Engineer: The target is a putative DNA-binding protein from Sphingomonadaceae: MQDWHPQDVRAEIRKRGGTLSSLAKQAGVSKQALGAAIDHRASEPIEHVIADFLDLKPHQIWPSRYNAKGRRIRYRSTRDTQVAA

The starting nanobody is: QVQLQESGGGLVQAGGSLRLSCAASAADFSSYNLGWYRQAPGKERAAAAAAYSSGSTSAADSVKGRFTISRDNAKNTVYLQMNSLKPEDTAVYYCAAWGRDPVFTFYWGQGTQVTVSS

Here is the predicted structure of the unmutated complex.
Amino acid sequence: MQDWHPQDVRAEIRKRGGTLSSLAKQAGVSKQALGAAIDHRASEPIEHVIADFLDLKPHQIWPSRYNAKGRRIRYRSTRDTQVAA
Amino acid sequence: QVQLQESGGGLVQAGGSLRLSCAASAADFSSYNLGWYRQAPGKERAAAAAAYSSGSTSAADSVKGRFTISRDNAKNTVYLQMNSLKPEDTAVYYCAAWGRDPVFTFYWGQGTQVTVSS
Repeated sequence: MQDWHPQDVRAEIRKRGGTLSSLAKQAGVSKQALGAAIDHRASEPIEHVIADFLDLKPHQIWPSRYNAKGRRIRYRSTRDTQVAA
Repeated sequence: QVQLQESGGGLVQAGGSLRLSCAASAADFSSYNLGWYRQAPGKERAAAAAAYSSGSTSAADSVKGRFTISRDNAKNTVYLQMNSLKPEDTAVYYCAAWGRDPVFTFYWGQGTQVTVSS
């Protein structure tokens, strides 16, 4: 299973009647923070918000970001790859 | 319809602890995801921790190991235990609930101020 392409995540949000702007407003976060969670593994809570909006589990959208037990995998790569902290 | 009321905020010295509570009026509390969001001065509101209806939890990297979210479905209440507080934890903390019933909806509390002095 591969992660959804970031544009497929955005497209599915639109198909369900949302936008990045409206979902960010509902969740009380910036559109930039929402976009960062889609494009990078910037925020686990935002990944859950998106998944809940789509009526999916986060591992169904981002199987590379979650282990078999559904817990988020922590990478110990360079800190320059972290988009939000 | 869900209504949320936070309590437990206040002034605390760095290194100290606080426990936030959020009482919810909801017919089916256990079906909602719950979270604590915060907004520091000059910053955007961001999730600090979440307790999902599945029973799993998550926390922002900046608070992992220090903040613990828990939920008591029998009392319609979600808690945030905040330990080892730092001045950068100073923010207004908001309780949130979200889910589908039947449409995706977010509910917000009014916020409680947490101030951590050095």

Analyst: All structures and binding outcomes here are computed predictions, not experimental measurements.

Engineer: Does N33R with S58V make the binder–target association less stable?

Analyst: Yes, it is predicted to be less stable. In the starting design, our template, CDR1 Asn33 hydrogen-bonds to target Asp52 and CDR2 Ser58 rests against target Glu44. Arginine could in principle pair with aspartate, but the variant has no reliable pose.

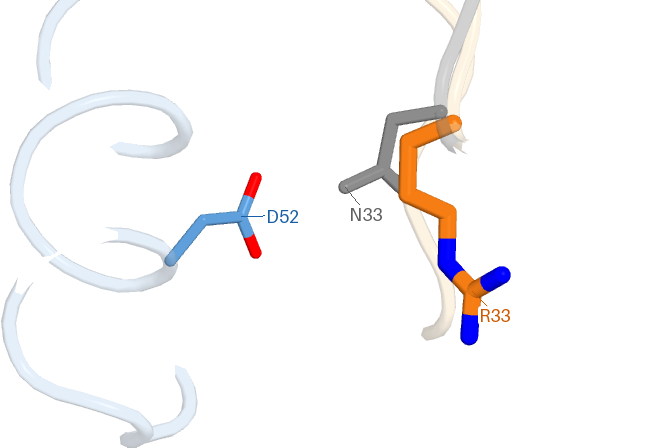
N33R overlaid on the template pose near target Asp52, with the old side chain gray, the new one orange and target residues blue. These views use one predicted model apiece and draw its polar contacts as dashes; the text goes by what most predictions agree on, which may be fewer bonds.

Engineer: Does the N33Y, Y52G, F106Y variant gain or lose affinity?

Analyst: It loses predicted affinity, and its placement is uncertain. Besides replacing Asn33, it removes the binder's Tyr52 ring from target His48 and adds a hydroxyl where CDR3 Phe106 meets target Gln26, Ala27 and Val49. Any of these could be responsible.

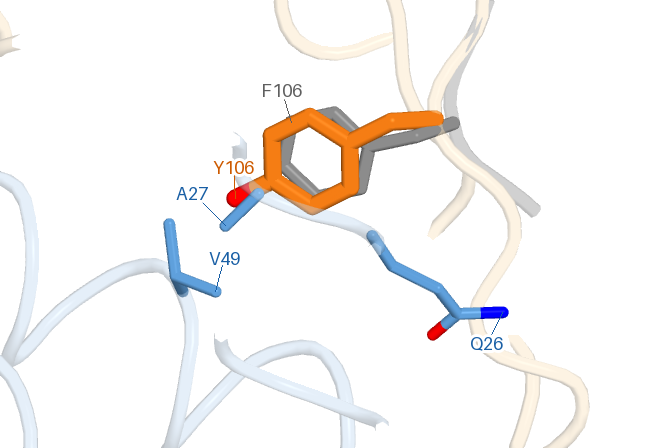
F106Y overlaid on the template pose, with target Gln26, Ala27 and Val49.

Engineer: Does the Y52F, A59L variant bind more tightly than the template?

Analyst: No, it is modelled to bind less tightly, with no clear pose. The ring facing target His48 loses its hydroxyl, while CDR2 Ala59, which has no steady target contact, becomes bulkier. Their effects cannot be separated.

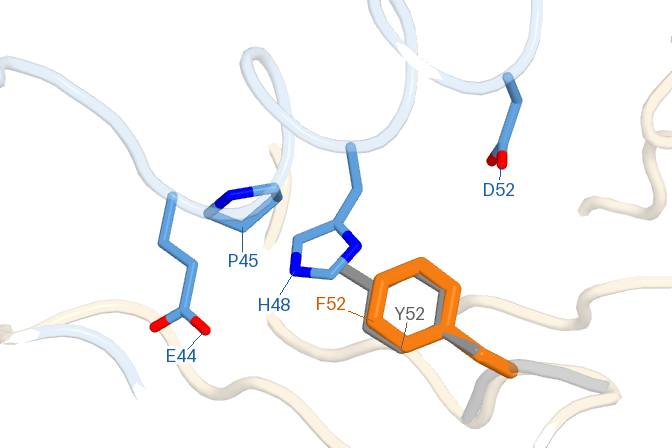
Y52F overlaid on the template pose, with target Glu44, Pro45, His48 and Asp52.

Engineer: Would S58T be expected to raise or lower binding?

Analyst: Lower it, most likely. Threonine keeps the hydroxyl but, like valine earlier, adds a branch beside target Glu44. Space may be tight there, though no dependable pose confirms it.

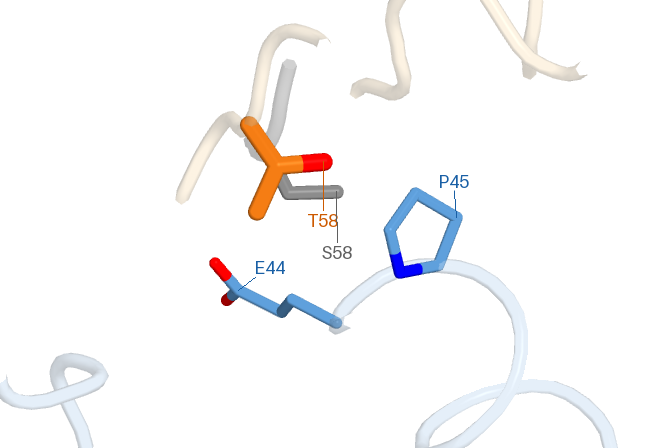
S58T with target Glu44 and Pro45.

Engineer: Is L34M with F106V favourable or unfavourable for binding?

Analyst: Unfavourable, by prediction, and the new contacts are unresolved. CDR1 Leu34 has no consistent target contact. Valine may be too short to replace the Phe106 ring against target Gln26, Ala27 and Val49, but it is not tested alone.

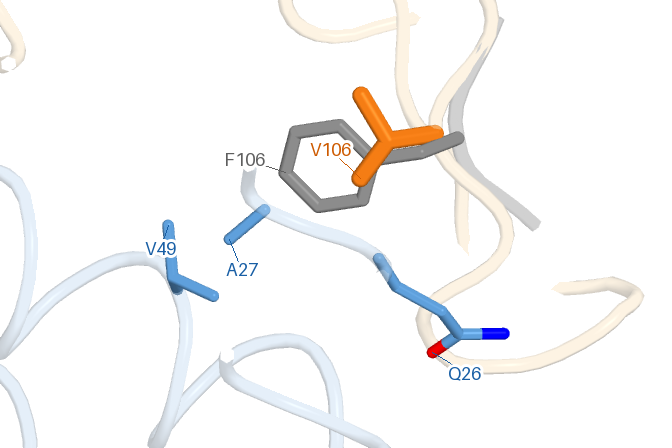
F106V overlaid on the template pose, with target Gln26, Ala27 and Val49.

Engineer: Is complex formation favoured or disfavoured by N33K with D101R?

Analyst: Disfavoured in the prediction, with no settled pose. Lysine replaces the amide that bonds to target Asp52, and arginine reverses the charge of CDR3 Asp101, which has no regular target partner. The starting design remains the template.

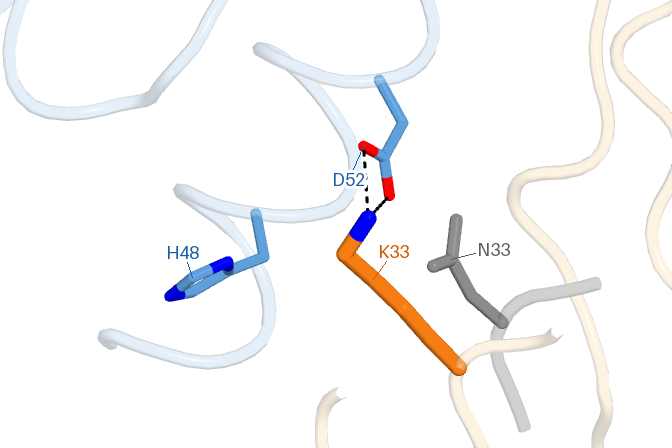
N33K with target His48 and Asp52.

Engineer: Does W98Y make the association less stable?

Analyst: No, the predicted association becomes far more stable. CDR3 Trp98 lies against target Val49 and Asp52 and hydrogen-bonds to the latter. Tyrosine keeps the packing without that bond, so the contacts do not explain the gain; perhaps the smaller ring fits this helix better. This variant becomes the template.

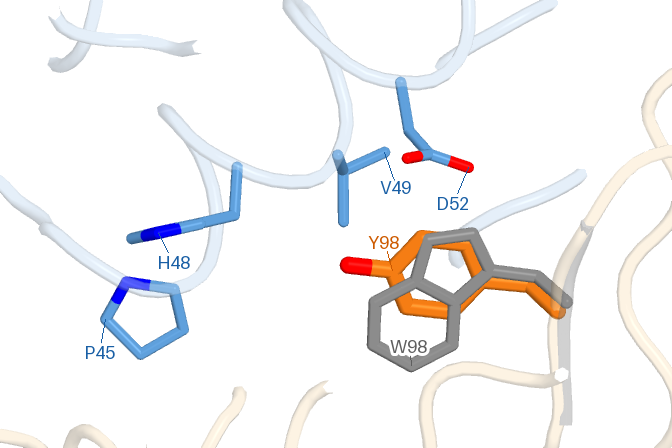
W98Y with target Pro45, His48, Val49 and Asp52.

Engineer: Does adding N33V and F104Y gain or lose affinity?

Analyst: It loses a great deal of predicted affinity and cannot be placed reliably. In this template, Asn33 only grazes target Asp52, whereas CDR3 Phe104 nestles among target Leu23, Gln26, Asp52 and Phe53. A hydroxyl may suit that partly hydrophobic patch poorly.

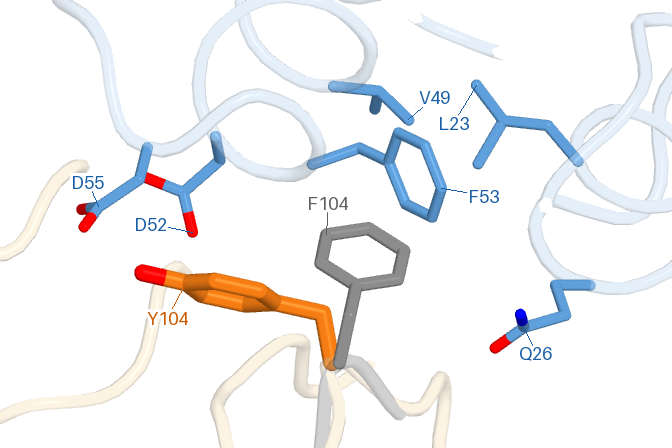
F104Y overlaid on the template pose, with target Leu23, Gln26, Asp52 and Phe53.

Engineer: Does the Y52R variant bind more tightly?

Analyst: No, far less tightly, as modelled. The template's Tyr52 both packs against and hydrogen-bonds to target His48. Arginine's contacts are uncertain, but a flexible, charged chain is plausibly a poor substitute for that ring.

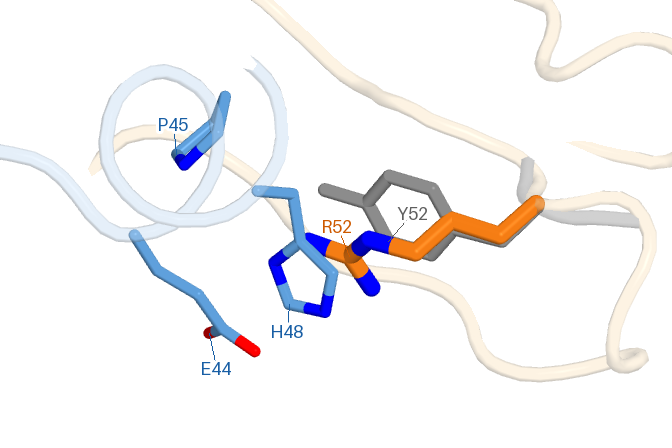
Y52R overlaid on the template pose, with target Glu44, Pro45 and His48.

Engineer: Would T57H, Y98P and F104T together be expected to raise or lower binding?

Analyst: Lower it sharply, most likely, and no clear pose emerges. CDR2 Thr57 only brushes target Glu44, but the other mutations remove rings from target Val49 and Asp52 and from the patch around Leu23 and Phe53. Proline may also distort CDR3.

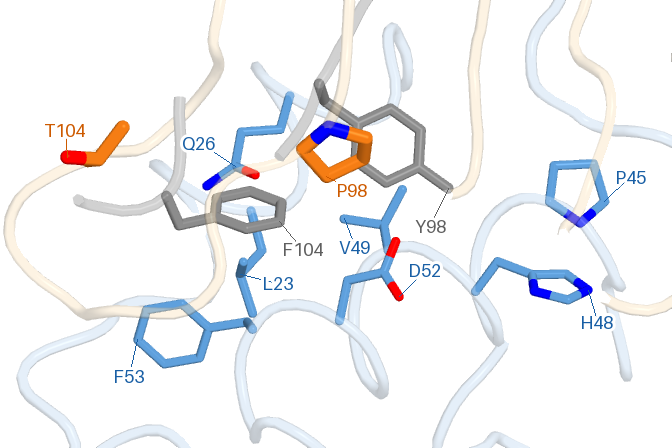
F104T and Y98P with target Leu23, Gln26, Val49, Asp52 and Phe53.

Engineer: Is Y98F favourable or unfavourable?

Analyst: Strongly unfavourable for predicted binding, with no trustworthy pose. Only the hydroxyl is removed, so it appears to matter, and a smaller ring cannot be the whole advantage over tryptophan. The template's packing against target Val49 and Asp52 does not reveal why.

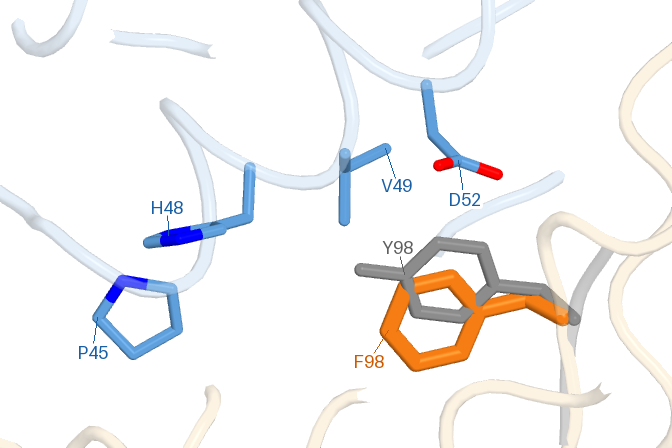
Y98F overlaid on the template pose, with target Pro45, His48, Val49 and Asp52.

Engineer: Is complex formation favoured or disfavoured by N33S with Y98W?

Analyst: Strongly disfavoured in the prediction, although both new residues gain hydrogen bonds to target Asp52 and tryptophan retains the packing. Framework Tyr37 and Arg45 lose contact with target Val29 and Gly28 respectively, and binder Lys64 leaves the like-charged target Arg74. The binder may shift at a cost that the new bonds cannot repay.

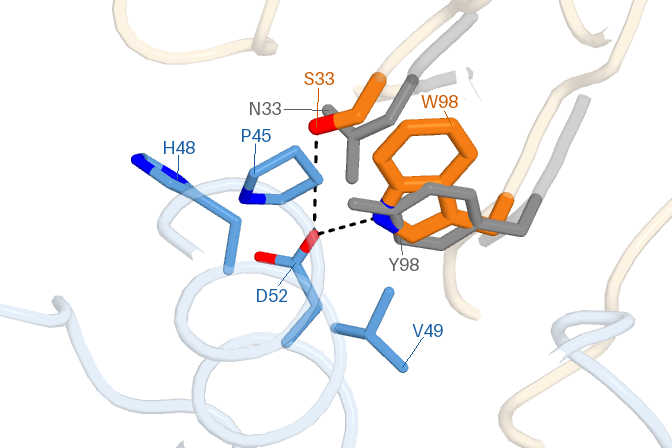
Y98W and N33S with target Pro45, His48, Val49 and Asp52.

Engineer: Does N33R with T105Y make the association less stable?

Analyst: Yes, far less stable, as computed, and the pose is undetermined. Binder Asn33 and CDR3 Thr105 only skim target Asp52 and Gln26 respectively, so lost contacts explain little. The larger replacements might crowd the interface.

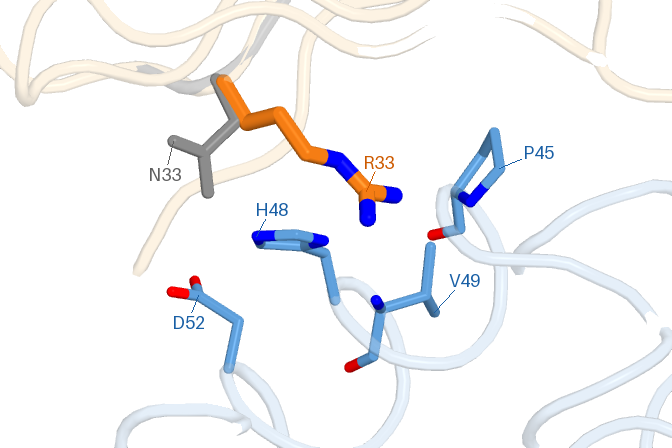
N33R overlaid on the template pose, with target Pro45, His48, Val49 and Asp52.

Engineer: Does the N33S, Y98W, V103T variant gain or lose affinity?

Analyst: It loses predicted affinity heavily and lacks a reliable pose. It repeats the earlier pair facing target Asp52, and changing CDR3 Val103, which has no steady target contact, brings no rescue.

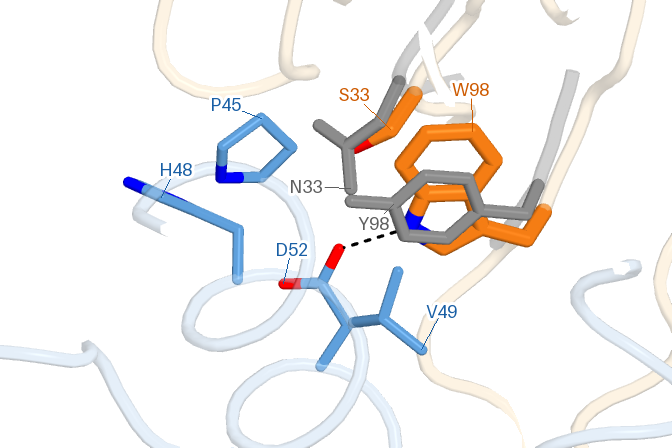
Y98W and N33S with target Pro45, His48, Val49 and Asp52.

Engineer: Does F104Y alone make binding tighter?

Analyst: No, predicted binding is much weaker. This isolates the hydroxyl added to the ring that meets target Leu23, Gln26, Asp52 and Phe53. Crowding or burial of a polar group could be the cause, though the new contacts are unknown.

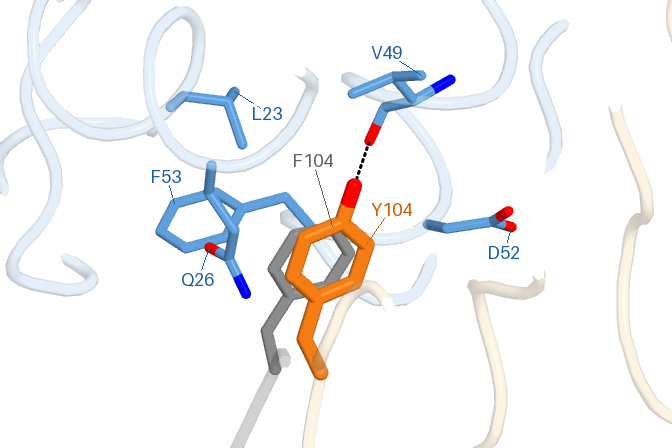
F104Y with target Leu23, Gln26, Val49, Asp52 and Phe53.

Engineer: Would Y52H with R100K be expected to raise or lower binding?

Analyst: Raise it, most likely. Binder residue 52 transfers its packing and hydrogen bond from target His48 to target Asp52. In CDR3, Arg100 bonds to the backbone of target Phe53 but sits near target Arg16; lysine instead lies against target Asp52, possibly easing repulsion.

Framework Ala47 gains contact with target Ile46, and binder Lys64 forms a salt bridge with target Glu44 while trading target Arg74 for Arg72 as a neighbour. Binder Phe104 loses its packing, and Trp108 its hydrogen bond, with target Gln26. Neither mutation can take sole credit, and both enter the template.

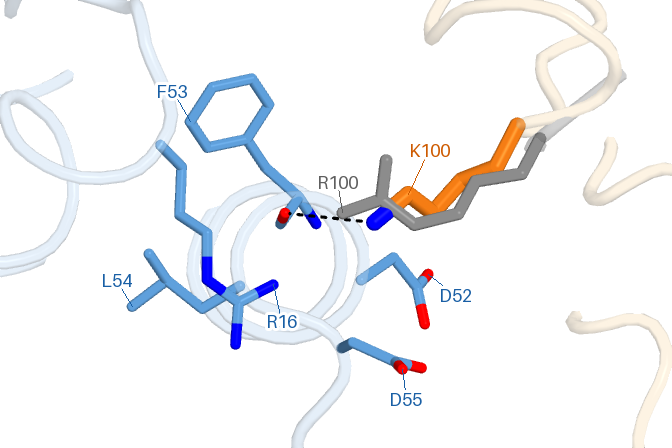
R100K with target Arg16, Asp52, Phe53, Leu54 and Asp55.

Engineer: Is Y98S with F106V favourable or unfavourable?

Analyst: Very unfavourable, by prediction, with no dependable placement. The template's Tyr98 now hydrogen-bonds to target Asp52 as well as packing there, and both it and Phe106 cover target Val49. Small replacements probably leave that surface poorly covered.

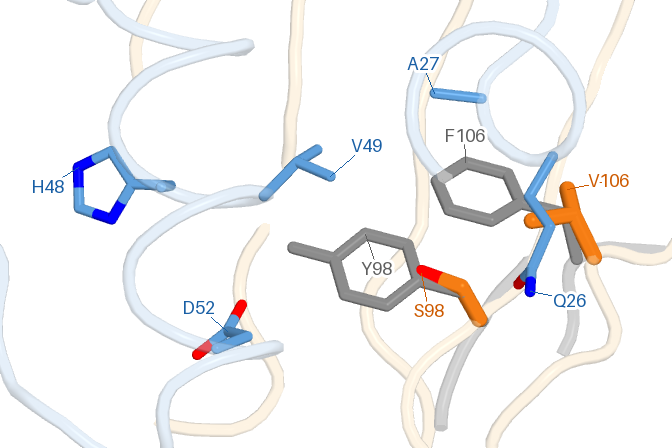
F106V and Y98S overlaid on the template pose, with target Gln26, Ala27, His48, Val49 and Asp52.

Engineer: Is complex formation favoured or disfavoured by H52Y, G99I and T105Q?

Analyst: Favoured in the prediction. Binder residue 52 leaves target Asp52 and regains its packing and hydrogen bond with target His48. In CDR3, residue 99 still has no steady target contact and residue 105 still only grazes target Gln26. Isoleucine might stiffen the loop, but no mutation is isolated. All three are kept.

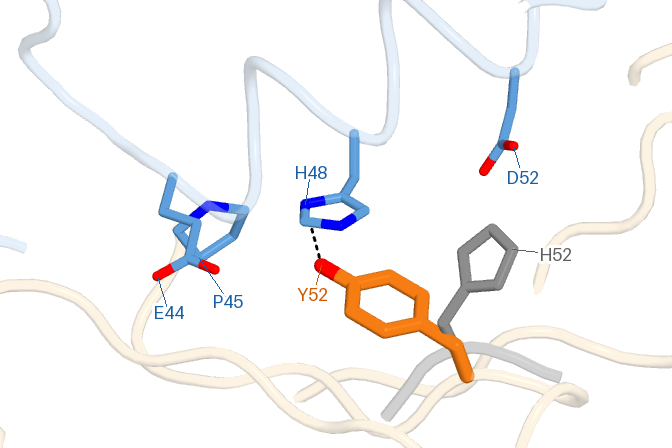
H52Y with target Glu44, Pro45, His48 and Asp52.

Engineer: Which design is best overall?

Analyst: This one, carrying W98Y, G99I, R100K and T105Q. It is predicted to bind far better than the start, with a well-defined interface: QVQLQESGGGLVQAGGSLRLSCAASAADFSSYNLGWYRQAPGKERAAAAAAYSSGSTSAADSVKGRFTISRDNAKNTVYLQMNSLKPEDTAVYYCAAYIKDPVFQFYWGQGTQVTVSS

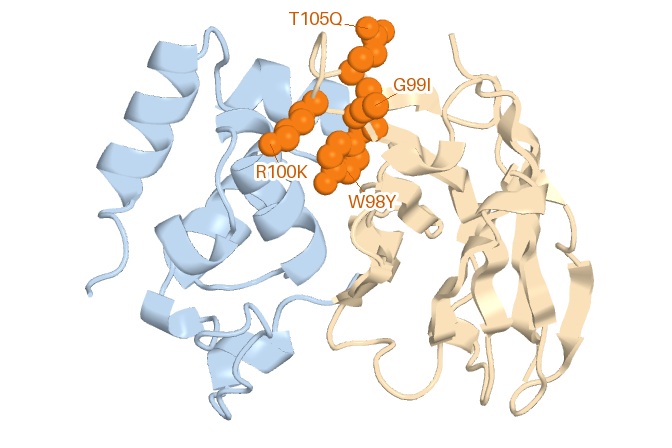
The final complex, with the target pale blue, the binder pale orange and side chains that differ from the start as orange spheres.

Engineer: What does this target want from a binder?

Analyst: The predictions favour aromatic rings against its helices: Tyr98 on target Val49 and Asp52, Phe104 by target Leu23 and Phe53, Phe106 over target Gln26, Ala27 and Val49, and Tyr52 on target His48. Histidine at binder position 52 also appears in an improved design.

Around these, they favour small polar residues, Asn33 at target Asp52 and Ser58 at target Glu44, while Lys100 and Lys64 form salt bridges with target Asp55 and Glu44. Framework Tyr37, Glu44, Arg45 and Trp108 line the target from Gln26 to Ser30.

The clearest things to avoid, each tested alone, are phenylalanine or tryptophan at binder position 98, tyrosine at 104, arginine at 52 and threonine at 58. Replacing Asn33 or shrinking the CDR3 rings to small side chains also looks unfavourable, though that evidence comes only from combined mutations.